Scientist: The target is LptC, the LPS export ABC transporter periplasmic protein from Bacteroidota: MNRHFKNITQCYTRILLPGFVFLTVLGTAACKNDPKEIDRLVSKSNMQQDIAHDVTIIFSKNGKARARLFATEFVRNEIAKPPFTDIKKGMKMEFFDDSLHVESTLTAKYARYYEKQGNILIRDSIVVVNKKGEKLQTQELVYNQGIKKFYTEKFVRITTTTQVMFGDGLEANEDFTWYEIKHPKGIIQVDKAELPD

The starting nanobody, numbered sequentially along its chain, is: QVKLEESGGGLVQAGGSLRLSCAASGRSISTYIMGWFRQTPGKERELVAAISGSGRSTHYADSVKGRFTISRDNAKSTVYLQMNSLKPEDTAVYYCAAFDLRTFYDYWGPGTQVTVSS

A model of the two together, with the target as the first chain:
Amino acid sequence: MNRHFKNITQCYTRILLPGFVFLTVLGTAACKNDPKEIDRLVSKSNMQQDIAHDVTIIFSKNGKARARLFATEFVRNEIAKPPFTDIKKGMKMEFFDDSLHVESTLTAKYARYYEKQGNILIRDSIVVVNKKGEKLQTQELVYNQGIKKFYTEKFVRITTTTQVMFGDGLEANEDFTWYEIKHPKGIIQVDKAELPD
Amino acid sequence: QVKLEESGGGLVQAGGSLRLSCAASGRSISTYIMGWFRQTPGKERELVAAISGSGRSTHYADSVKGRFTISRDNAKSTVYLQMNSLKPEDTAVYYCAAFDLRTFYDYWGPGTQVTVSS
């Protein structure tokens, strides 16, 4: 079993997500809990990029874990202005309630994190599922630390237990316990046989 | 893997009618929500009509209510848009879409042009 990039890189990555500055403290502790902490890719990256594999990051707020990110590959670009970190091989983010149970899960194929700005641009096959079984799909989602919200202006589809809602644009809080479609465009009732369990 | 192909587009005079068809192949679409979308150059794609897998629930954009009718024939894996009382503002590329609620994967056709002359 190859462990990917060492704890130092995972800890750097936690620090490089300024939308969760307070979460960085617990992120360091979570790096210690990851059994896959060995892989070292620094010398394999091109001169201008750092690559880490199988990264797990814990985001904390006020000393409590709020979210956990899994990514197969992190690519840090220090030369770009502004610098960013790319996730091009998929990501999963879990958001916790106050009891550390998973409240919602986000998956996507691509993300770009701008550490100084505190923004995360998420794209491609975005699916958010909360513990009520409600699901959001869209093609682009932005996290902005300054307003502590996710938003998009793109087409969204939300599937609930009884209906599918379509719209343009959405705003949501950090753990996806609340969301609002900006411009609702349609609603369809669905039969129970058409819904996932 | 679902492949969608639209047909029935073309040029029609204002007040006329067209029927669009969307044929699906590859997998059954009987449980998918099917939709018709349209797009004019420089604008965002807009939902025109949608229909549930069973056909029991439909939705229409306000701009087409009473003029357009969506229907489906699951035995033929085909979805229809009957467009009556066409207006020049209905001119657009019309796209068929299939929404798989189980996997959340969406399928889109290549589109068909509808042009309504005044």

Colleague: All structures and binding outcomes here are computed predictions, not measurements.

Scientist: Tell me what the binder substitutions S54K+L101F+F104S do to predicted affinity.

Colleague: They lower it. Originally, Ser54 hydrogen-bonds to target Asp191 and Glu194, Leu101 touches target Val164, and Phe104 rests against target Lys135, Gln137 and Thr159. The variant cannot be placed reliably, so the cause is unclear.

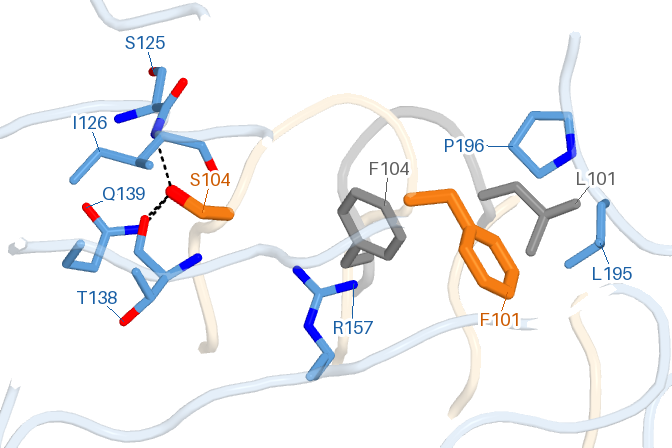
L101F+F104S near target Arg157, Leu195 and Pro196, with old side chains gray, new ones orange and target residues blue. Here and below, any dashes link polar atoms that lie close in one sampled model; the text follows the consensus of the predictions, so the two can differ.

Scientist: I need a binder at least as good as the running best. Does I33W+H59I+F99Q clear that bar?

Colleague: No, it is predicted to fall short. The original residues cover a largely hydrophobic target surface including Val164, Phe166 and Ile188. Changing their size and polarity may spoil that fit, though the new arrangement is uncertain.

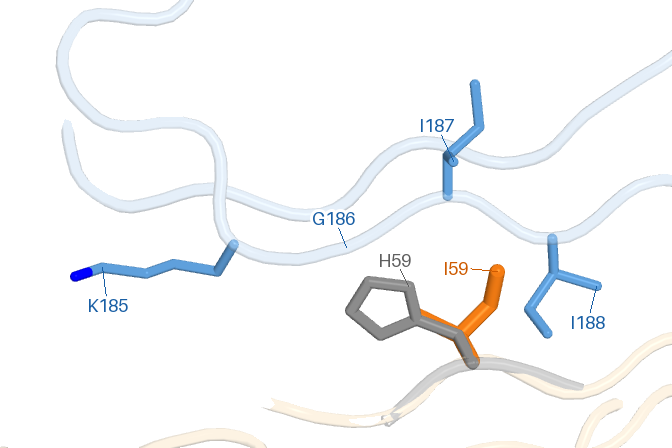
H59I, overlaid on the earlier pose, beside target Lys185 through Ile188.

Scientist: Is I29V+R56G+L101F enhancing, neutral or detrimental for modelled affinity?

Colleague: Detrimental. Binder Ile29 has no stable contact, but Arg56 forms a salt bridge with target Asp191, which glycine cannot make. Without a dependable pose, that loss and the bulkier Phe101 both remain suspects.

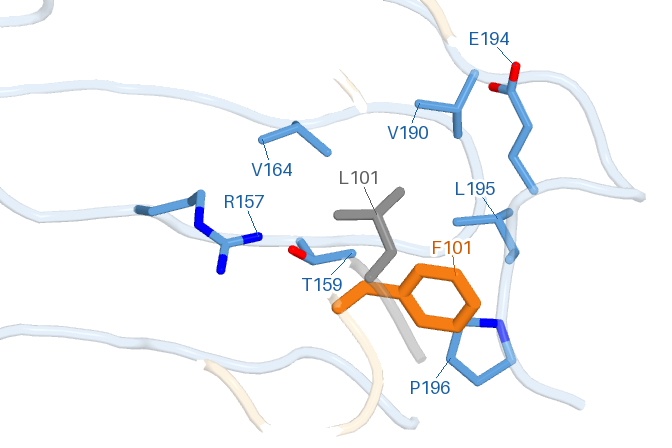
L101F, overlaid on the earlier pose, near target Val164, Val190 and Leu195.

Scientist: Is it correct that I51M+D106S outperforms the running best?

Colleague: No, it is predicted to underperform. Binder Ile51 only grazes the target, while Asp106 pairs with target Arg157. Losing that charge is a plausible cause, though the variant's placement is unresolved.

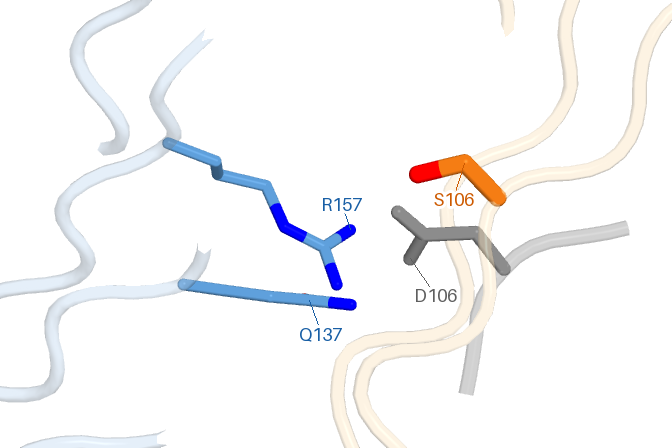
D106S beside target Gln137 and Arg157.

Scientist: What does S54R+R56G+L101F do to expected affinity?

Colleague: It lowers it, leaving no trustworthy pose. Both binder side chains that engage target Asp191 are replaced. Every variant with L101F has fared worse, but that substitution never appears alone.

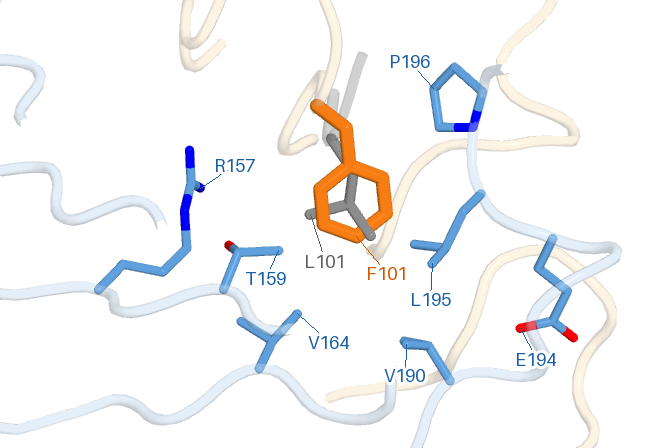
L101F among target Thr159, Val164, Val190 and Leu195.

Scientist: Does H59R+D106F at least match the running best?

Colleague: No, predicted binding falls short, and the starting design stays. The bridge to target Arg157 goes, and a positive arginine replaces the histidine bonded to target Lys185's backbone. Either could hurt; the new geometry is uncertain.

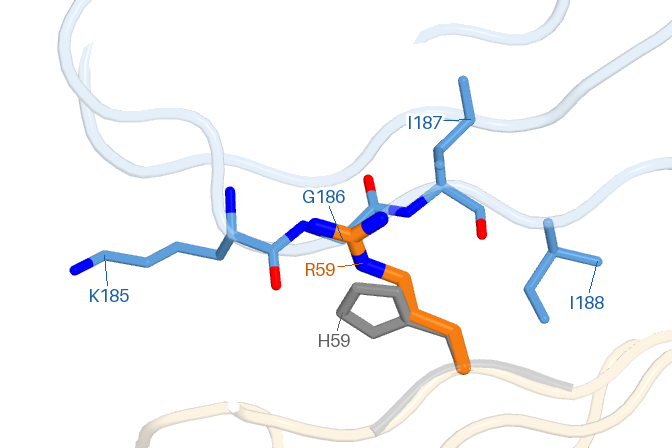
H59R, overlaid on the earlier pose, along target Lys185 through Ile188.

Scientist: Classify the effect of S57F+H59W on predicted affinity.

Colleague: Strongly enhancing, and this becomes the running best. In CDR2, Phe57 gives up serine's hydrogen bond to target Gln189's backbone but spreads across Gln189, Val190 and Asp191. Binder Trp59 covers target Lys185 through Ile188, bonding to Ile187's backbone instead of Lys185's. Binder Glu44 also gains a salt bridge to target Lys185. The larger rings probably bury more of this strand, though their contributions cannot be separated.

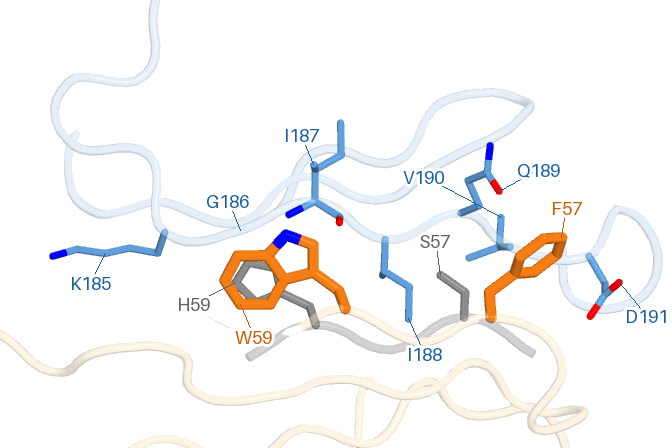
S57F+H59W along target Lys185 through Asp191.

Scientist: Is it fair to say I33L+A50P+R102K beats the running best?

Colleague: No, predicted binding is on par, so it is not kept. Leu33 retains isoleucine's hydrophobic partners, Pro50 meets target Phe166 and Ile188 where alanine hardly reached, and Lys102 turns a glancing contact into a hydrogen bond with target Ala193's backbone. Losses elsewhere, including binder Glu44's salt bridge, may offset these gains.

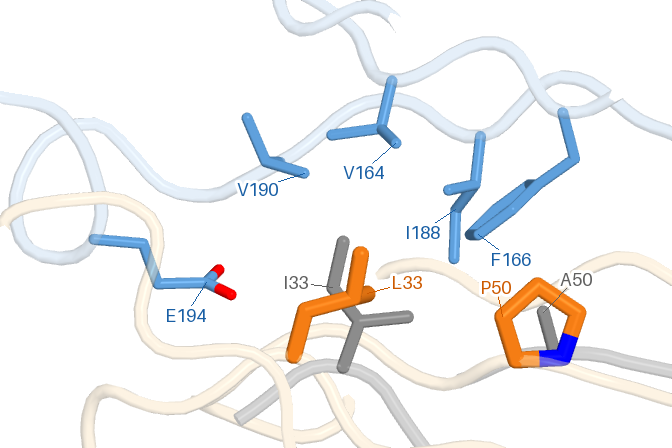
I33L+A50P near target Val164, Phe166 and Ile188.

Scientist: Tell me what I33L+S52N+F104L does to computed affinity.

Colleague: It raises it, and all three carry forward. Where Ser52 only brushed the target, the longer Asn52 hydrogen-bonds to Asp191 and Glu194 and touches Val190; its amide suits those acidic partners. Binder Leu33 trades target Val190 for Phe166. Binder Leu104 keeps its backbone bond to target Gln137 and extends its packing from Val127 to Lys135 and Gln137. No single substitution can claim the gain.

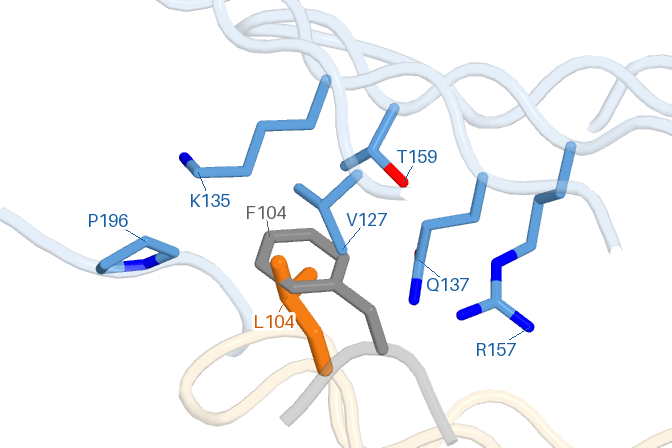
F104L against target Val127, Lys135 and Gln137.

Scientist: Does S28T+F57S+R102S clear the bar set by the running best?

Colleague: No, it is predicted to fall far short. Ser57 regains its hydrogen bond but loses the ring's contacts with target Ile188 and Val190. Ser102 loses target Ala193 and Leu195, while binder position 28 makes no lasting contact either way. The shortened side chains probably leave too much surface uncovered.

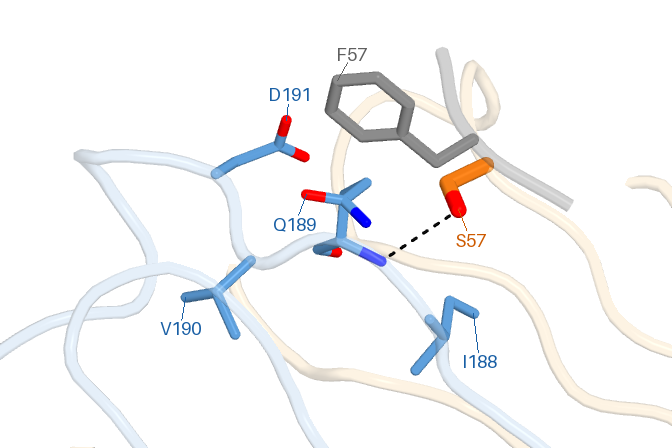
F57S beside target Ile188, Gln189 and Val190.

Scientist: How would you classify F57S+W59H+L104F?

Colleague: Strongly detrimental to predicted affinity. These reversions shed packing against target Ile188 and Val190 at binder position 57, target Lys185 and Ile187 at 59, and target Val127 and Gln137 at 104. Hydrogen bonds to the target backbone return, apparently without compensating.

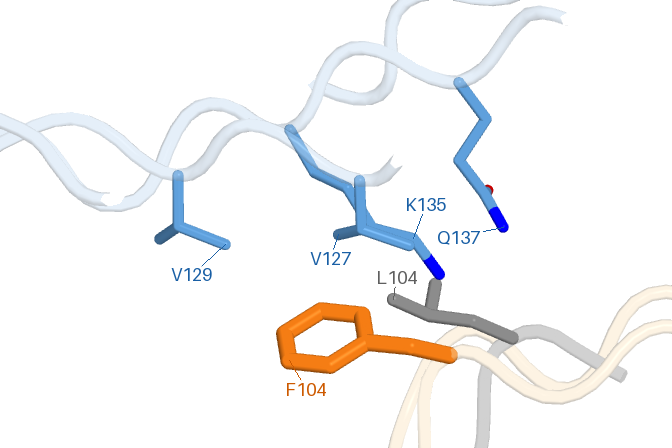
L104F near target Val127, Lys135 and Gln137.

Scientist: Is it correct that A50P+R102K+Y105L outperforms the running best?

Colleague: Yes, it is predicted to bind better and takes its place. Pro50 settles against target Ile188, which alanine only skimmed. Lys102 keeps arginine's bond to target Ala193 and contact with Leu195, exchanging Pro196 for Glu194. Binder position 105 has no steady contact before or after. A50P+R102K also appeared in the earlier neutral step, in a different background, so the contacts don't fully explain this gain.

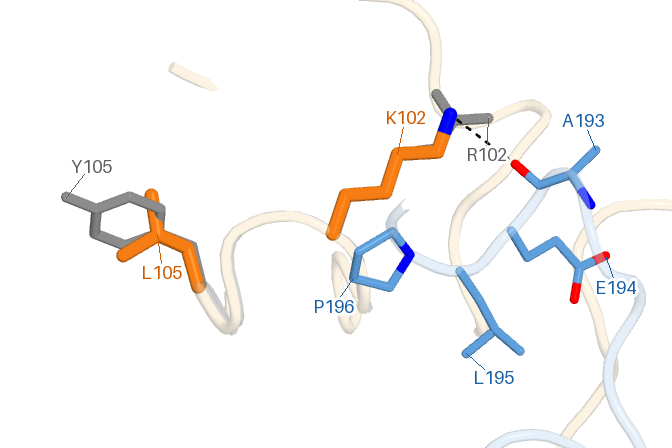
R102K+Y105L with target Ala193 through Pro196.

Scientist: What does L101I+L104Q do to modelled affinity?

Colleague: It lowers it sharply. Ile101, branching nearer the backbone than leucine, loses target Val164 and Val190. Polar Gln104 adds a hydrogen bond to target Gln137 but loses Val127. Reduced hydrophobic packing by CDR3 is the likely cost.

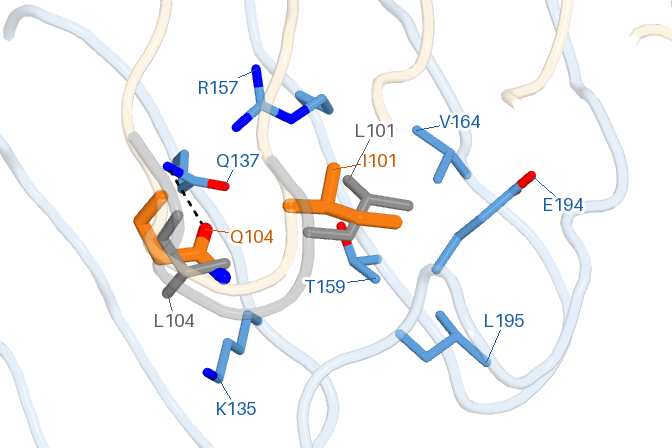
L101I+L104Q near target Gln137, Thr159, Val164 and Leu195.

Scientist: Is S54T+R56T at least as good as the running best?

Colleague: No, expected binding is weaker. Thr54 still bonds to target Asp191 but loses the backbone bond to Glu194, and Thr56 forfeits arginine's salt bridge to Asp191. Binder Asn52 also loses its bond to target Glu194, suggesting these polar contacts depend on one another.

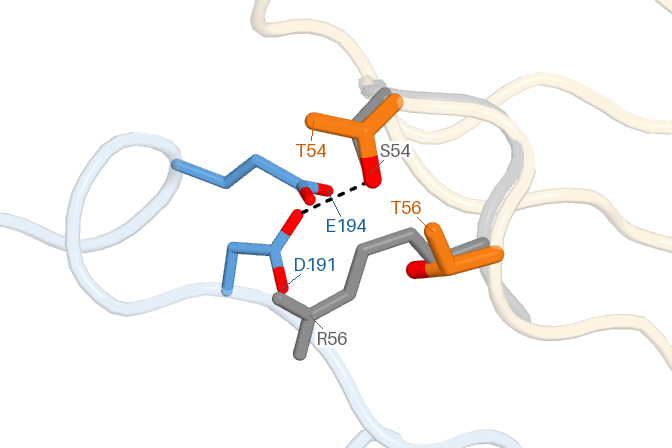
S54T+R56T beside target Asp191 and Glu194.

Scientist: Classify T31S+F57S+K102G: enhancing, neutral or detrimental?

Colleague: Detrimental, by prediction. Ser31 retreats from target Glu194, Ser57 loses target Ile188 and Val190, and Gly102 gives up the bond to target Ala193 and contact with Leu195. New CDR2 hydrogen bonds seem not to make up for the smaller residues.

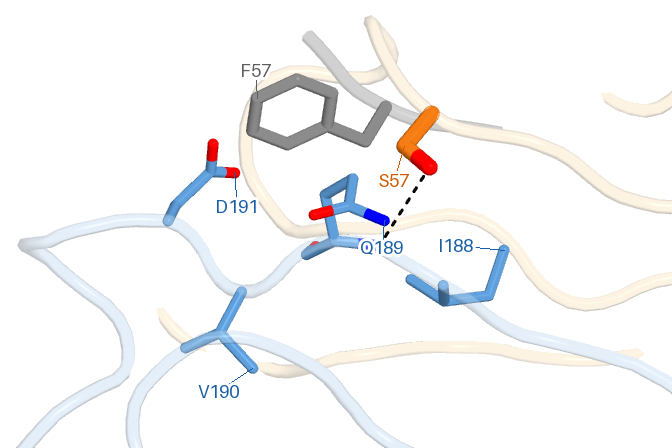
F57S with target Ile188 through Asp191.

Scientist: Would you say N52V+W59F+D106Q outperforms the running best?

Colleague: No, it is predicted to do far worse. Valine cannot make asparagine's side-chain bonds to target Asp191 and Glu194, phenylalanine offers the strand less surface than tryptophan, and glutamine lacks the charge to pair with target Arg157. No reliable pose emerges, so these explanations are inferences.

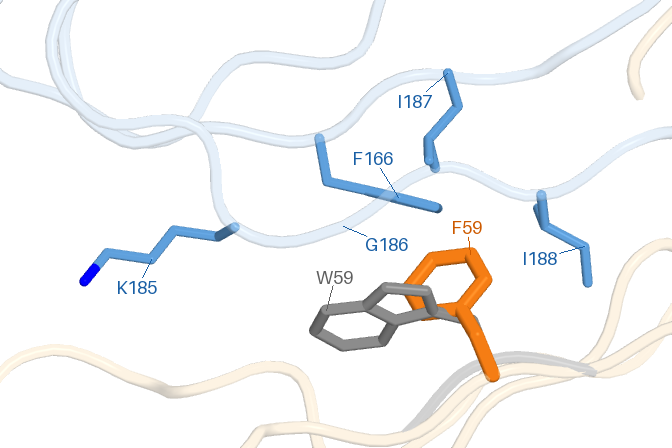
W59F, overlaid on the earlier pose, near target Phe166 and Lys185 through Ile188.

Scientist: Which design is best overall?

Colleague: The one carrying I33L+A50P+S52N+S57F+H59W+R102K+F104L+Y105L, with a confidently modelled interface and far better predicted binding than the start: QVKLEESGGGLVQAGGSLRLSCAASGRSISTYLMGWFRQTPGKERELVAPINGSGRFTWYADSVKGRFTISRDNAKSTVYLQMNSLKPEDTAVYYCAAFDLKTLLDYWGPGTQVTVSS

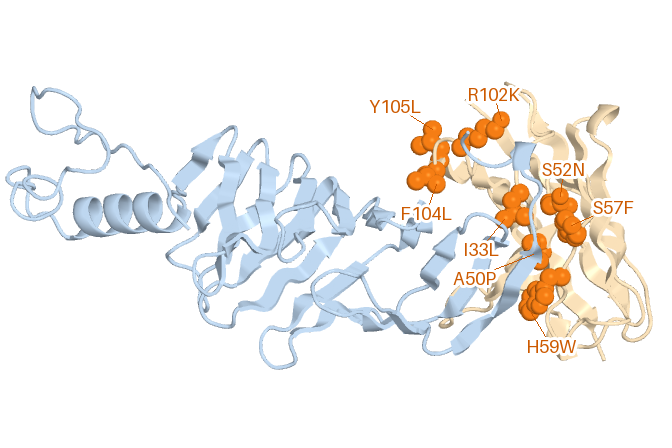
The final complex, with the target pale blue, the binder pale orange and side chains changed from the start as orange spheres.

Scientist: What does this target want from a binder?

Colleague: The predictions favor large aromatics at binder positions 57 and 59, covering target Lys185 through Val190, with Leu33 and Pro50 against target Ile188. In CDR3, they favor leucine at 101, facing target Val164 and Val190, and at 104, facing target Val127.

Around that packing, they favor matched polar partners: binder Asn52, Ser54 and Arg56 for the target's acidic Asp191 and Glu194, a long Lys102 reaching target Ala193, and Asp106 opposite target Arg157.

They argue against shrinking binder residues 57, 59 or 102, reshaping Leu101, making 104 polar, or removing the charges at 56 and 106. Because the substitutions come in groups, each single-position preference remains an inference.